Designing a minibinder for ribosomal protein L6

The binder covers a mostly helical surface, with adjoining strand and loop residues, on 50S ribosomal protein L6 from Candidatus Heimdallarchaeota archaeon LC_3. All structures and binding effects here come from computation, not experiment.

Target: MKYNQIIERRKVEIPDEVTVTIESGKKIVVKGKLGKLEKSFPRVSTYVEIQKEEGKKVLAIWDYFPKKRQKAMVGTIQGLINNMITGVQKGYSYKLKIIYSHFPITVTTAKNGVIITGQYGNREKRFIPIYKGIKTTVKGEDLTLEGNDLEKVSQSAARIQESTKLRGKYSKDPRIFQDGIYIYESGPNV

Starting binder, 65 residues: GMTYKELKEKMAEELRKDDPDVTDEEVLEDLRFFKDNPSAFGYMKGEFPGLTIEEMIKLLKEVDQ

This is the structural model for those sequences.
Amino acid sequence: MKYNQIIERRKVEIPDEVTVTIESGKKIVVKGKLGKLEKSFPRVSTYVEIQKEEGKKVLAIWDYFPKKRQKAMVGTIQGLINNMITGVQKGYSYKLKIIYSHFPITVTTAKNGVIITGQYGNREKRFIPIYKGIKTTVKGEDLTLEGNDLEKVSQSAARIQESTKLRGKYSKDPRIFQDGIYIYESGPNV
Amino acid sequence: GMTYKELKEKMAEELRKDDPDVTDEEVLEDLRFFKDNPSAFGYMKGEFPGLTIEEMIKLLKEVDQ
Repeated sequence: MKYNQIIERRKVEIPDEVTVTIESGKKIVVKGKLGKLEKSFPRVSTYVEIQKEEGKKVLAIWDYFPKKRQKAMVGTIQGLINNMITGVQKGYSYKLKIIYSHFPITVTTAKNGVIITGQYGNREKRFIPIYKGIKTTVKGEDLTLEGNDLEKVSQSAARIQESTKLRGKYSKDPRIFQDGIYIYESGPNV
Repeated sequence: GMTYKELKEKMAEELRKDDPDVTDEEVLEDLRFFKDNPSAFGYMKGEFPGLTIEEMIKLLKEVDQ
């Protein structure tokens, strides 16, 4: 069955303490107590506008006569903006656990990264880059990444986990095959 | 692991399942969108099982090369 959907519209409520502005080229700027985030949406077919509904500011996001691809994009933009608002209000944390059984793994903080020492007995230090603006805290076997940009925090955490994943013969070594740095908790701060 | 060519082909395949008129340029536009907005991959991850966000970001560096 085919039908004509005239509009796919979604909205994002803007809290009083958060400022959202739309700049040329569909750059969305979100400001809050934890800083400023900007995202550019290079697609030109999707409309965005600041509106007022029942005394509340909302960001309206819509497309006319949408196909599945356009409907998905409207929803994706809604999600990205919600994440930006939460980021500048509350921030995000990713918590990782340093896991080893035979060869101790040491993590130290560095500017825009972390340094890993001791994985599978390797004495050389390995630098894993993370995005700028992310606060890294190491306490024992707990590594915490914090920031206002969910994309940067989540990607930095995923990079650490993926970079410490064992491969080849090491993934089959009974002394170390479970070793690594694993994300165990994540989400907006409360 | 997956190559950029395989990622591009998979993206085109998934987009065309519901809209066979999707052009190659529209596929590239979506890939550029994910390059510019990596967290958007989280909303699409079910269509790319086994591809981590980090792997996807690394591959998408090739989209304009």

Each candidate carries binder mutations made on the template, the best design so far, and is compared with it.

1. What follows from changing phenylalanine 34 to tyrosine and isoleucine 53 to methionine, where neither steadily touches the target? Predicted affinity is higher, and this becomes the template. Tyr34 grazes target Thr76 and Met53 grazes target Tyr94 and Ser154, contacts too light to explain much.

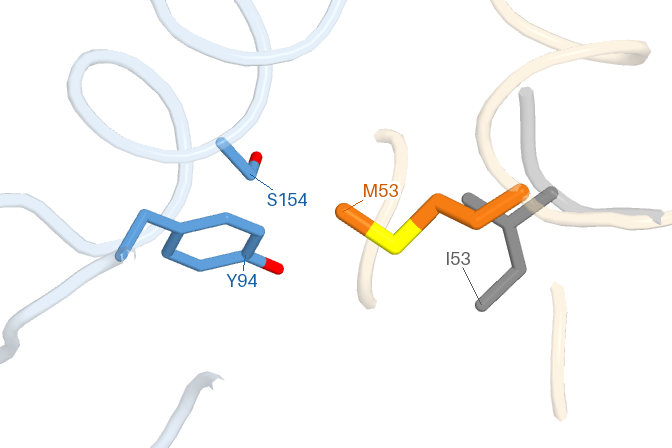
Isoleucine 53 to methionine near target Tyr94 and Ser154, with the old side chain overlaid in gray, the new in orange and target residues in blue. In every panel, a dashed line is a polar contact in that particular model; the text counts only contacts that most of the models share.

2. In helix 1, leucine 15 rests on target Arg69; how does tryptophan fare there? Computed binding goes up sharply, and the mutation is kept. Trp15 reaches target Lys68, Arg69 and Ala72, its broad ring probably covering the hydrocarbon stems of the basic side chains.

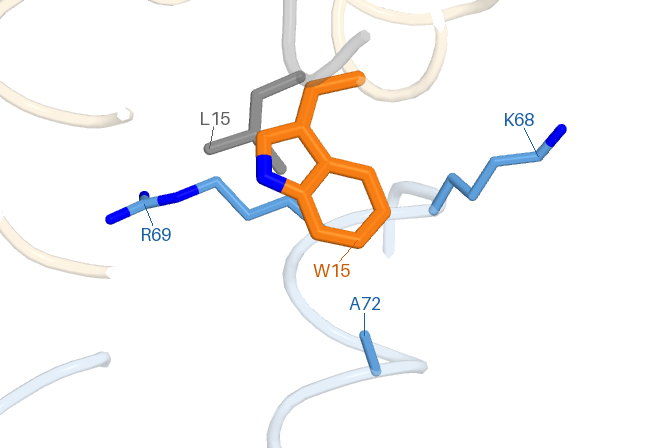
Leucine 15 to tryptophan, with target Lys68, Arg69 and Ala72.

3. What about serine 39 to phenylalanine and tyrosine 43 to tryptophan, in helix 3? The serine hydrogen-bonds to target Asn83 and Glu151, and the tyrosine lies against target Gly75. The candidate comes out behind in the prediction. Trp43 shifts to target Gly79, while Phe39 meets target Leu150, Glu151 and Ser154 without hydrogen bonds, which may be the cost.

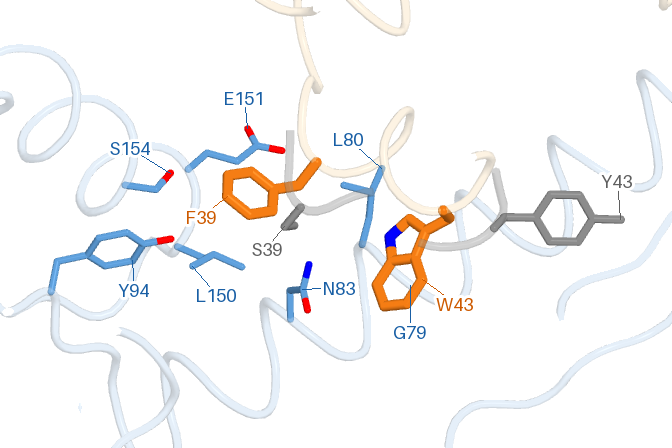
Serine 39 to phenylalanine and tyrosine 43 to tryptophan, with target Gly79, Asn83 and Glu151.

4. How do glutamate 14 to tyrosine, tryptophan 15 to tyrosine, lysine 17 to aspartate and aspartate 36 to arginine act together? Glu14 salt-bridges target Lys68, Lys17 sits near that like charge, Trp15 covers the same patch, and Asp36 grazes target Glu151 and Gln155. Predicted binding is improved, and all four enter the template. Tyr14 lies on target Lys68, Tyr15 on target Arg69, and Arg36 stays marginal. Asp17 turns repulsion into a salt bridge, a plausible contributor.

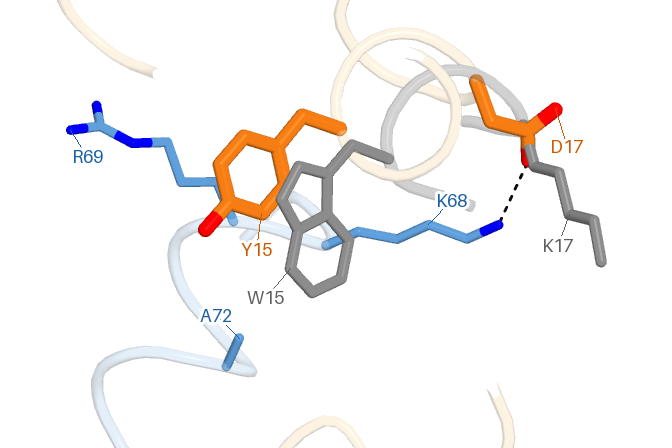
Tryptophan 15 to tyrosine and lysine 17 to aspartate, with target Lys68, Arg69 and Ala72.

5. What if we change tyrosine 14 to lysine, aspartate 17 to tryptophan, glutamate 29 to tryptophan and aspartate 30 to glutamate? The first two contact target Lys68, and the others, in helix 2, salt-bridge target Arg69. Predicted affinity is much lower, with no reliable placement of the binder. Removing two acids and adding a lysine probably suits this positive patch poorly.

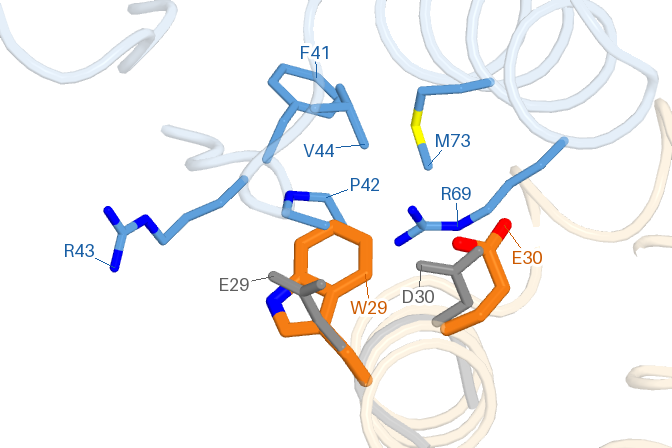
Glutamate 29 to tryptophan and aspartate 30 to glutamate, overlaid on the template's pose, with target Pro42, Arg43 and Arg69.

6. What happens with tyrosine 14 to proline and glutamate 29 to aspartate? Tyr14 leans on target Lys68, while Glu29 links target Arg69 and the backbone of target Arg43. Computed binding falls steeply, leaving the pose uncertain. Proline may disrupt helix 1, and the shorter acid may not span both partners.

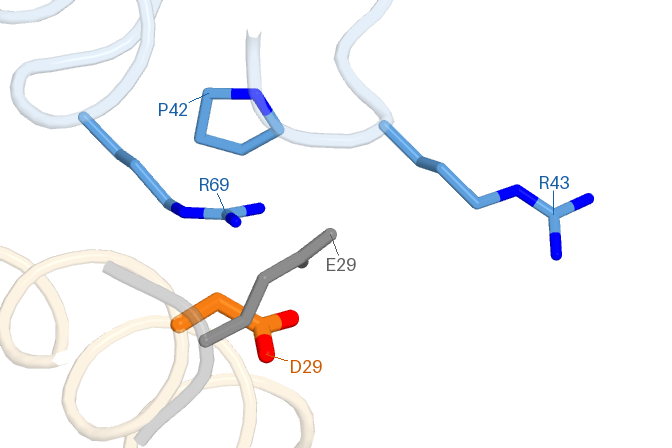
Glutamate 29 to aspartate, overlaid on the template's pose, with target Pro42, Arg43 and Arg69.

7. Where do aspartate 19 to glutamate and glutamate 26, glutamate 29 and arginine 36 each to lysine lead? Asp19 touches target Lys67, both glutamates pair with target Arg69, and Arg36 is peripheral. The set is predicted to be strongly deleterious, and no dependable complex emerges. Reversing two charges beside the target's arginine likely replaces attraction with repulsion.

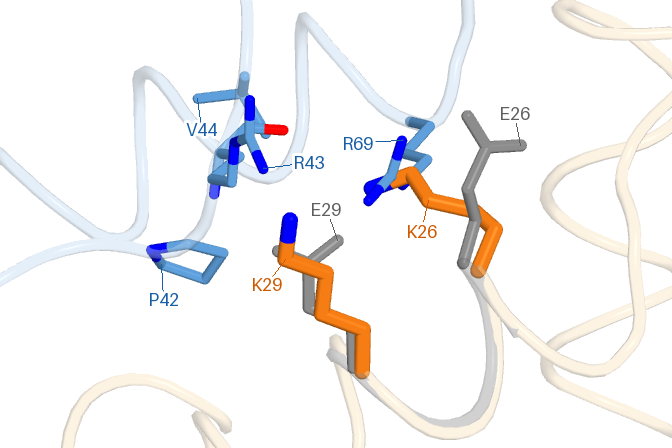
Glutamates 26 and 29 to lysine, overlaid on the template's pose, with target Arg43 and Arg69.

8. Aspartate 17 pairs with target Lys68, and proline 38 sits on target Glu151 and Gln155; what if they become tryptophan and isoleucine, respectively? Predicted binding is reduced. Ile38 keeps its neighbors and adds a backbone hydrogen bond to target Glu151. Trp17 still touches the lysine but cannot salt-bridge it, which may outweigh that gain.

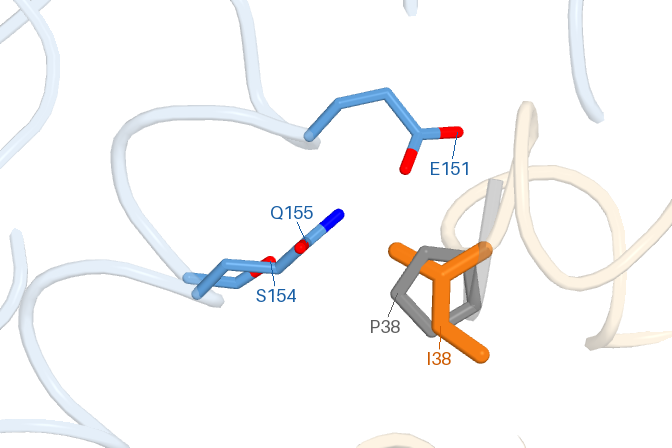
Proline 38 to isoleucine, with target Glu151, Ser154 and Gln155.

9. Tyrosine 34 now hydrogen-bonds to target Thr76; what does returning it to phenylalanine do? The mutation is predicted to be neutral, and the template keeps tyrosine. Phe34 only brushes the threonine, so the hydrogen bond appears to add little.

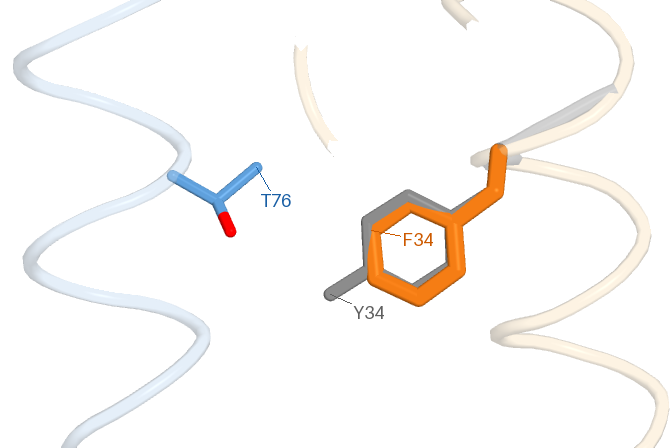
Tyrosine 34 to phenylalanine, with target Thr76.

10. What comes of tyrosine 14 to isoleucine, aspartate 17 to asparagine, arginine 36 to lysine and lysine 58 to glutamate? The first two engage target Lys68, Arg36 is peripheral, and Lys58 in helix 4 salt-bridges target Glu162. The candidate comes out far behind in the prediction. Ile14 holds its contact and Lys36 stays marginal, but Asn17 lets go and Glu58 faces a like charge. Losing both salt bridges probably matters.

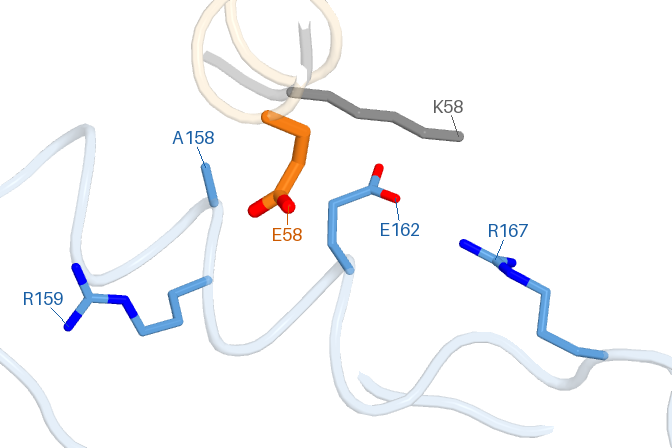
Lysine 58 to glutamate, with target Ala158, Arg159, Glu162 and Arg167.

11. How does the binder respond to tyrosine 15 to glutamate, tyrosine 34 to arginine, asparagine 37 to phenylalanine and alanine 40 to valine? The tyrosines touch target Arg69 and Thr76, respectively, and the other two touch target Leu80. Computed binding drops heavily, without a trustworthy pose. Losing two aromatic rings may contribute, but no single cause can be picked out.

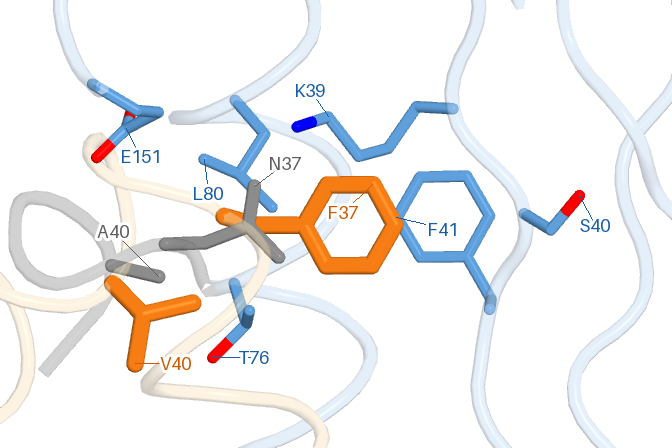
Asparagine 37 to phenylalanine and alanine 40 to valine, overlaid on the template's pose, with target Lys39, Phe41 and Leu80.

12. And glutamate 26 to lysine with tyrosine 43 to methionine? Glu26 salt-bridges target Arg69, and Tyr43 covers target Gly75, Thr76 and Gly79. Predicted affinity is far lower, and the binder's position is unresolved. As in candidate 7, a lysine beside the target's arginine is a suspect, though methionine may share the blame.

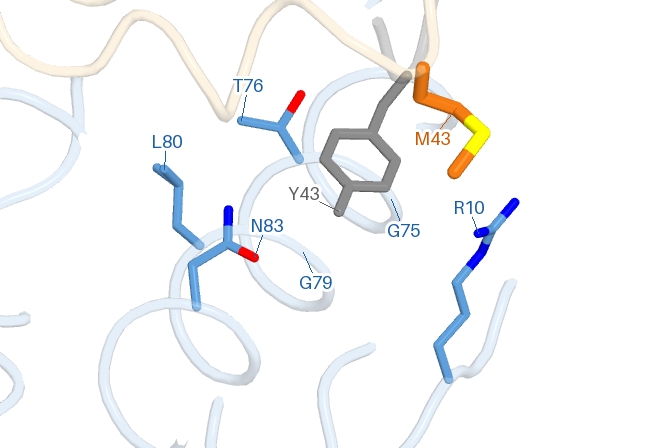
Tyrosine 43 to methionine, overlaid on the template's pose, with target Gly75, Thr76 and Gly79.

13. What results from aspartate 18 to histidine, tyrosine 43 to histidine, methionine 44 to aspartate and glutamate 54 to tyrosine? In order, they touch target Lys67 and Lys68, the Gly75 patch, Ala72 (faintly) and Ile183. Predicted binding is greatly reduced, with no credible docking. Losing Asp18's charge beside two lysines could hurt, but the cause is unclear.

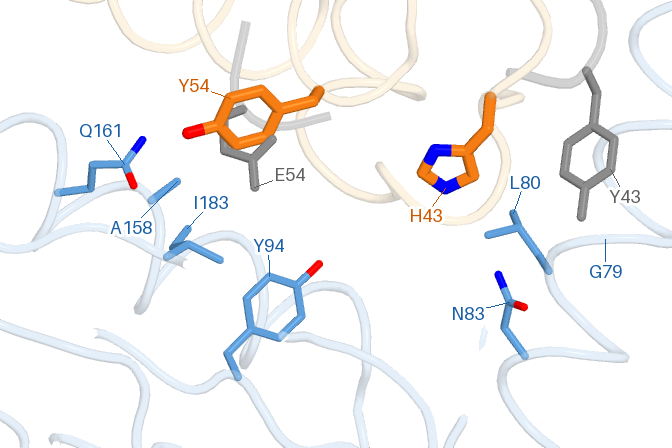
Tyrosine 43 to histidine and glutamate 54 to tyrosine, overlaid on the template's pose, with target Gly79, Leu80 and Ile183.

14. Tyrosines 14 and 15 rest on target Lys68 and Arg69; what if they revert to glutamate and leucine, respectively? Computed binding goes down. Glu14 regains its salt bridge and Leu15 still touches the arginine, suggesting that aromatic surface serves this pair of positions better.

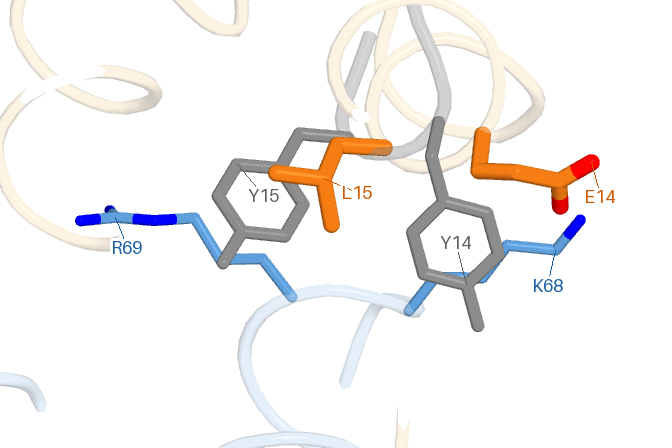
Tyrosine 14 to glutamate and tyrosine 15 to leucine, with target Lys68 and Arg69.

15. What of tyrosine 15 to glutamate, aspartate 18 to tyrosine, methionine 53 to phenylalanine and isoleucine 57 to tyrosine? The first two contact the target's basic patch, and the others meet target Ser154. The combination is predicted to be severely deleterious, and its pose is unreliable. Helix 1 loses packing at 15 and charge at 18, and larger rings might crowd helix 4.

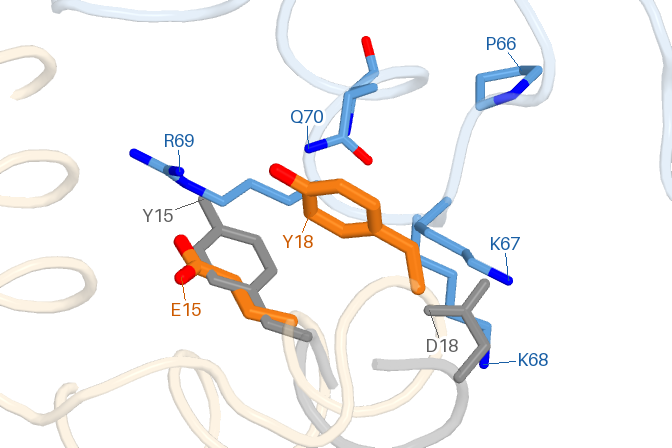
Tyrosine 15 to glutamate and aspartate 18 to tyrosine, overlaid on the template's pose, with target Lys67, Lys68 and Arg69.

16. How do asparagine 37 to tyrosine and tyrosine 43 to serine fare? Asn37, in a loop, hydrogen-bonds to target Lys39 and touches target Leu80 and Glu151, while Tyr43 covers the Gly75 patch. The candidate comes out ahead in the prediction, and both mutations are kept. Tyr37 spreads over target Lys39, Phe41, Leu80 and Glu151 and hydrogen-bonds to the backbone of target Ser40. Ser43 hydrogen-bonds to target Thr76. Either gain could be responsible.

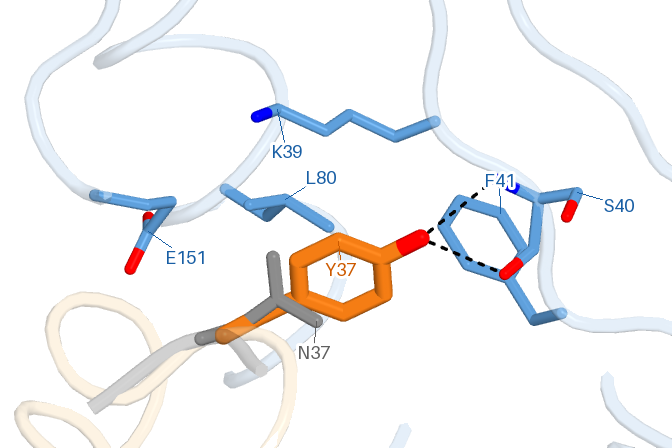
Asparagine 37 to tyrosine, with target Lys39, Ser40, Phe41, Leu80 and Glu151.

Candidate 16 is the best design, with a confidently modelled interface and much higher predicted affinity than the start. It carries the new residues Tyr14, Tyr15, Asp17, Tyr34, Arg36, Tyr37, Ser43 and Met53.

Final sequence: GMTYKELKEKMAEYYRDDDPDVTDEEVLEDLRFYKRYPSAFGSMKGEFPGLTMEEMIKLLKEVDQ

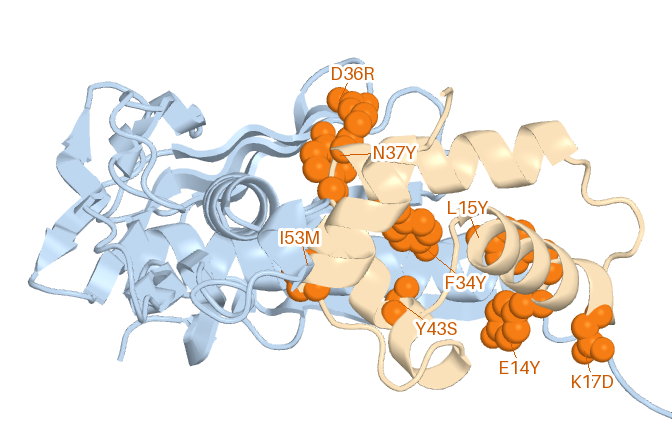
The whole final complex, with the target pale blue, the binder pale orange and side chains that differ from the start as orange spheres.

Around target Lys67, Lys68 and Arg69, the predictions favor aromatic rings at binder positions 14 and 15, backed by acids at 17, 18, 26, 29 and 30. In the middle, they favor keeping binder Phe33 on target Phe41 and Met73, Ala40 on target Leu80, and Ser39 bonded to target Asn83 and Glu151, with Tyr37 and Ser43 as a pair. Position 34 takes tyrosine or phenylalanine. In helix 4, the favored design sets Ile57 against target Ala158 and Lys58 against target Glu162.

The predictions disfavor designs that bring lysines to the basic patch or strip its acids, or that put proline at 14, glutamate at 15 or 58, or a bulky ring at 39. These mutations were tried in groups, so each individual preference remains an inference.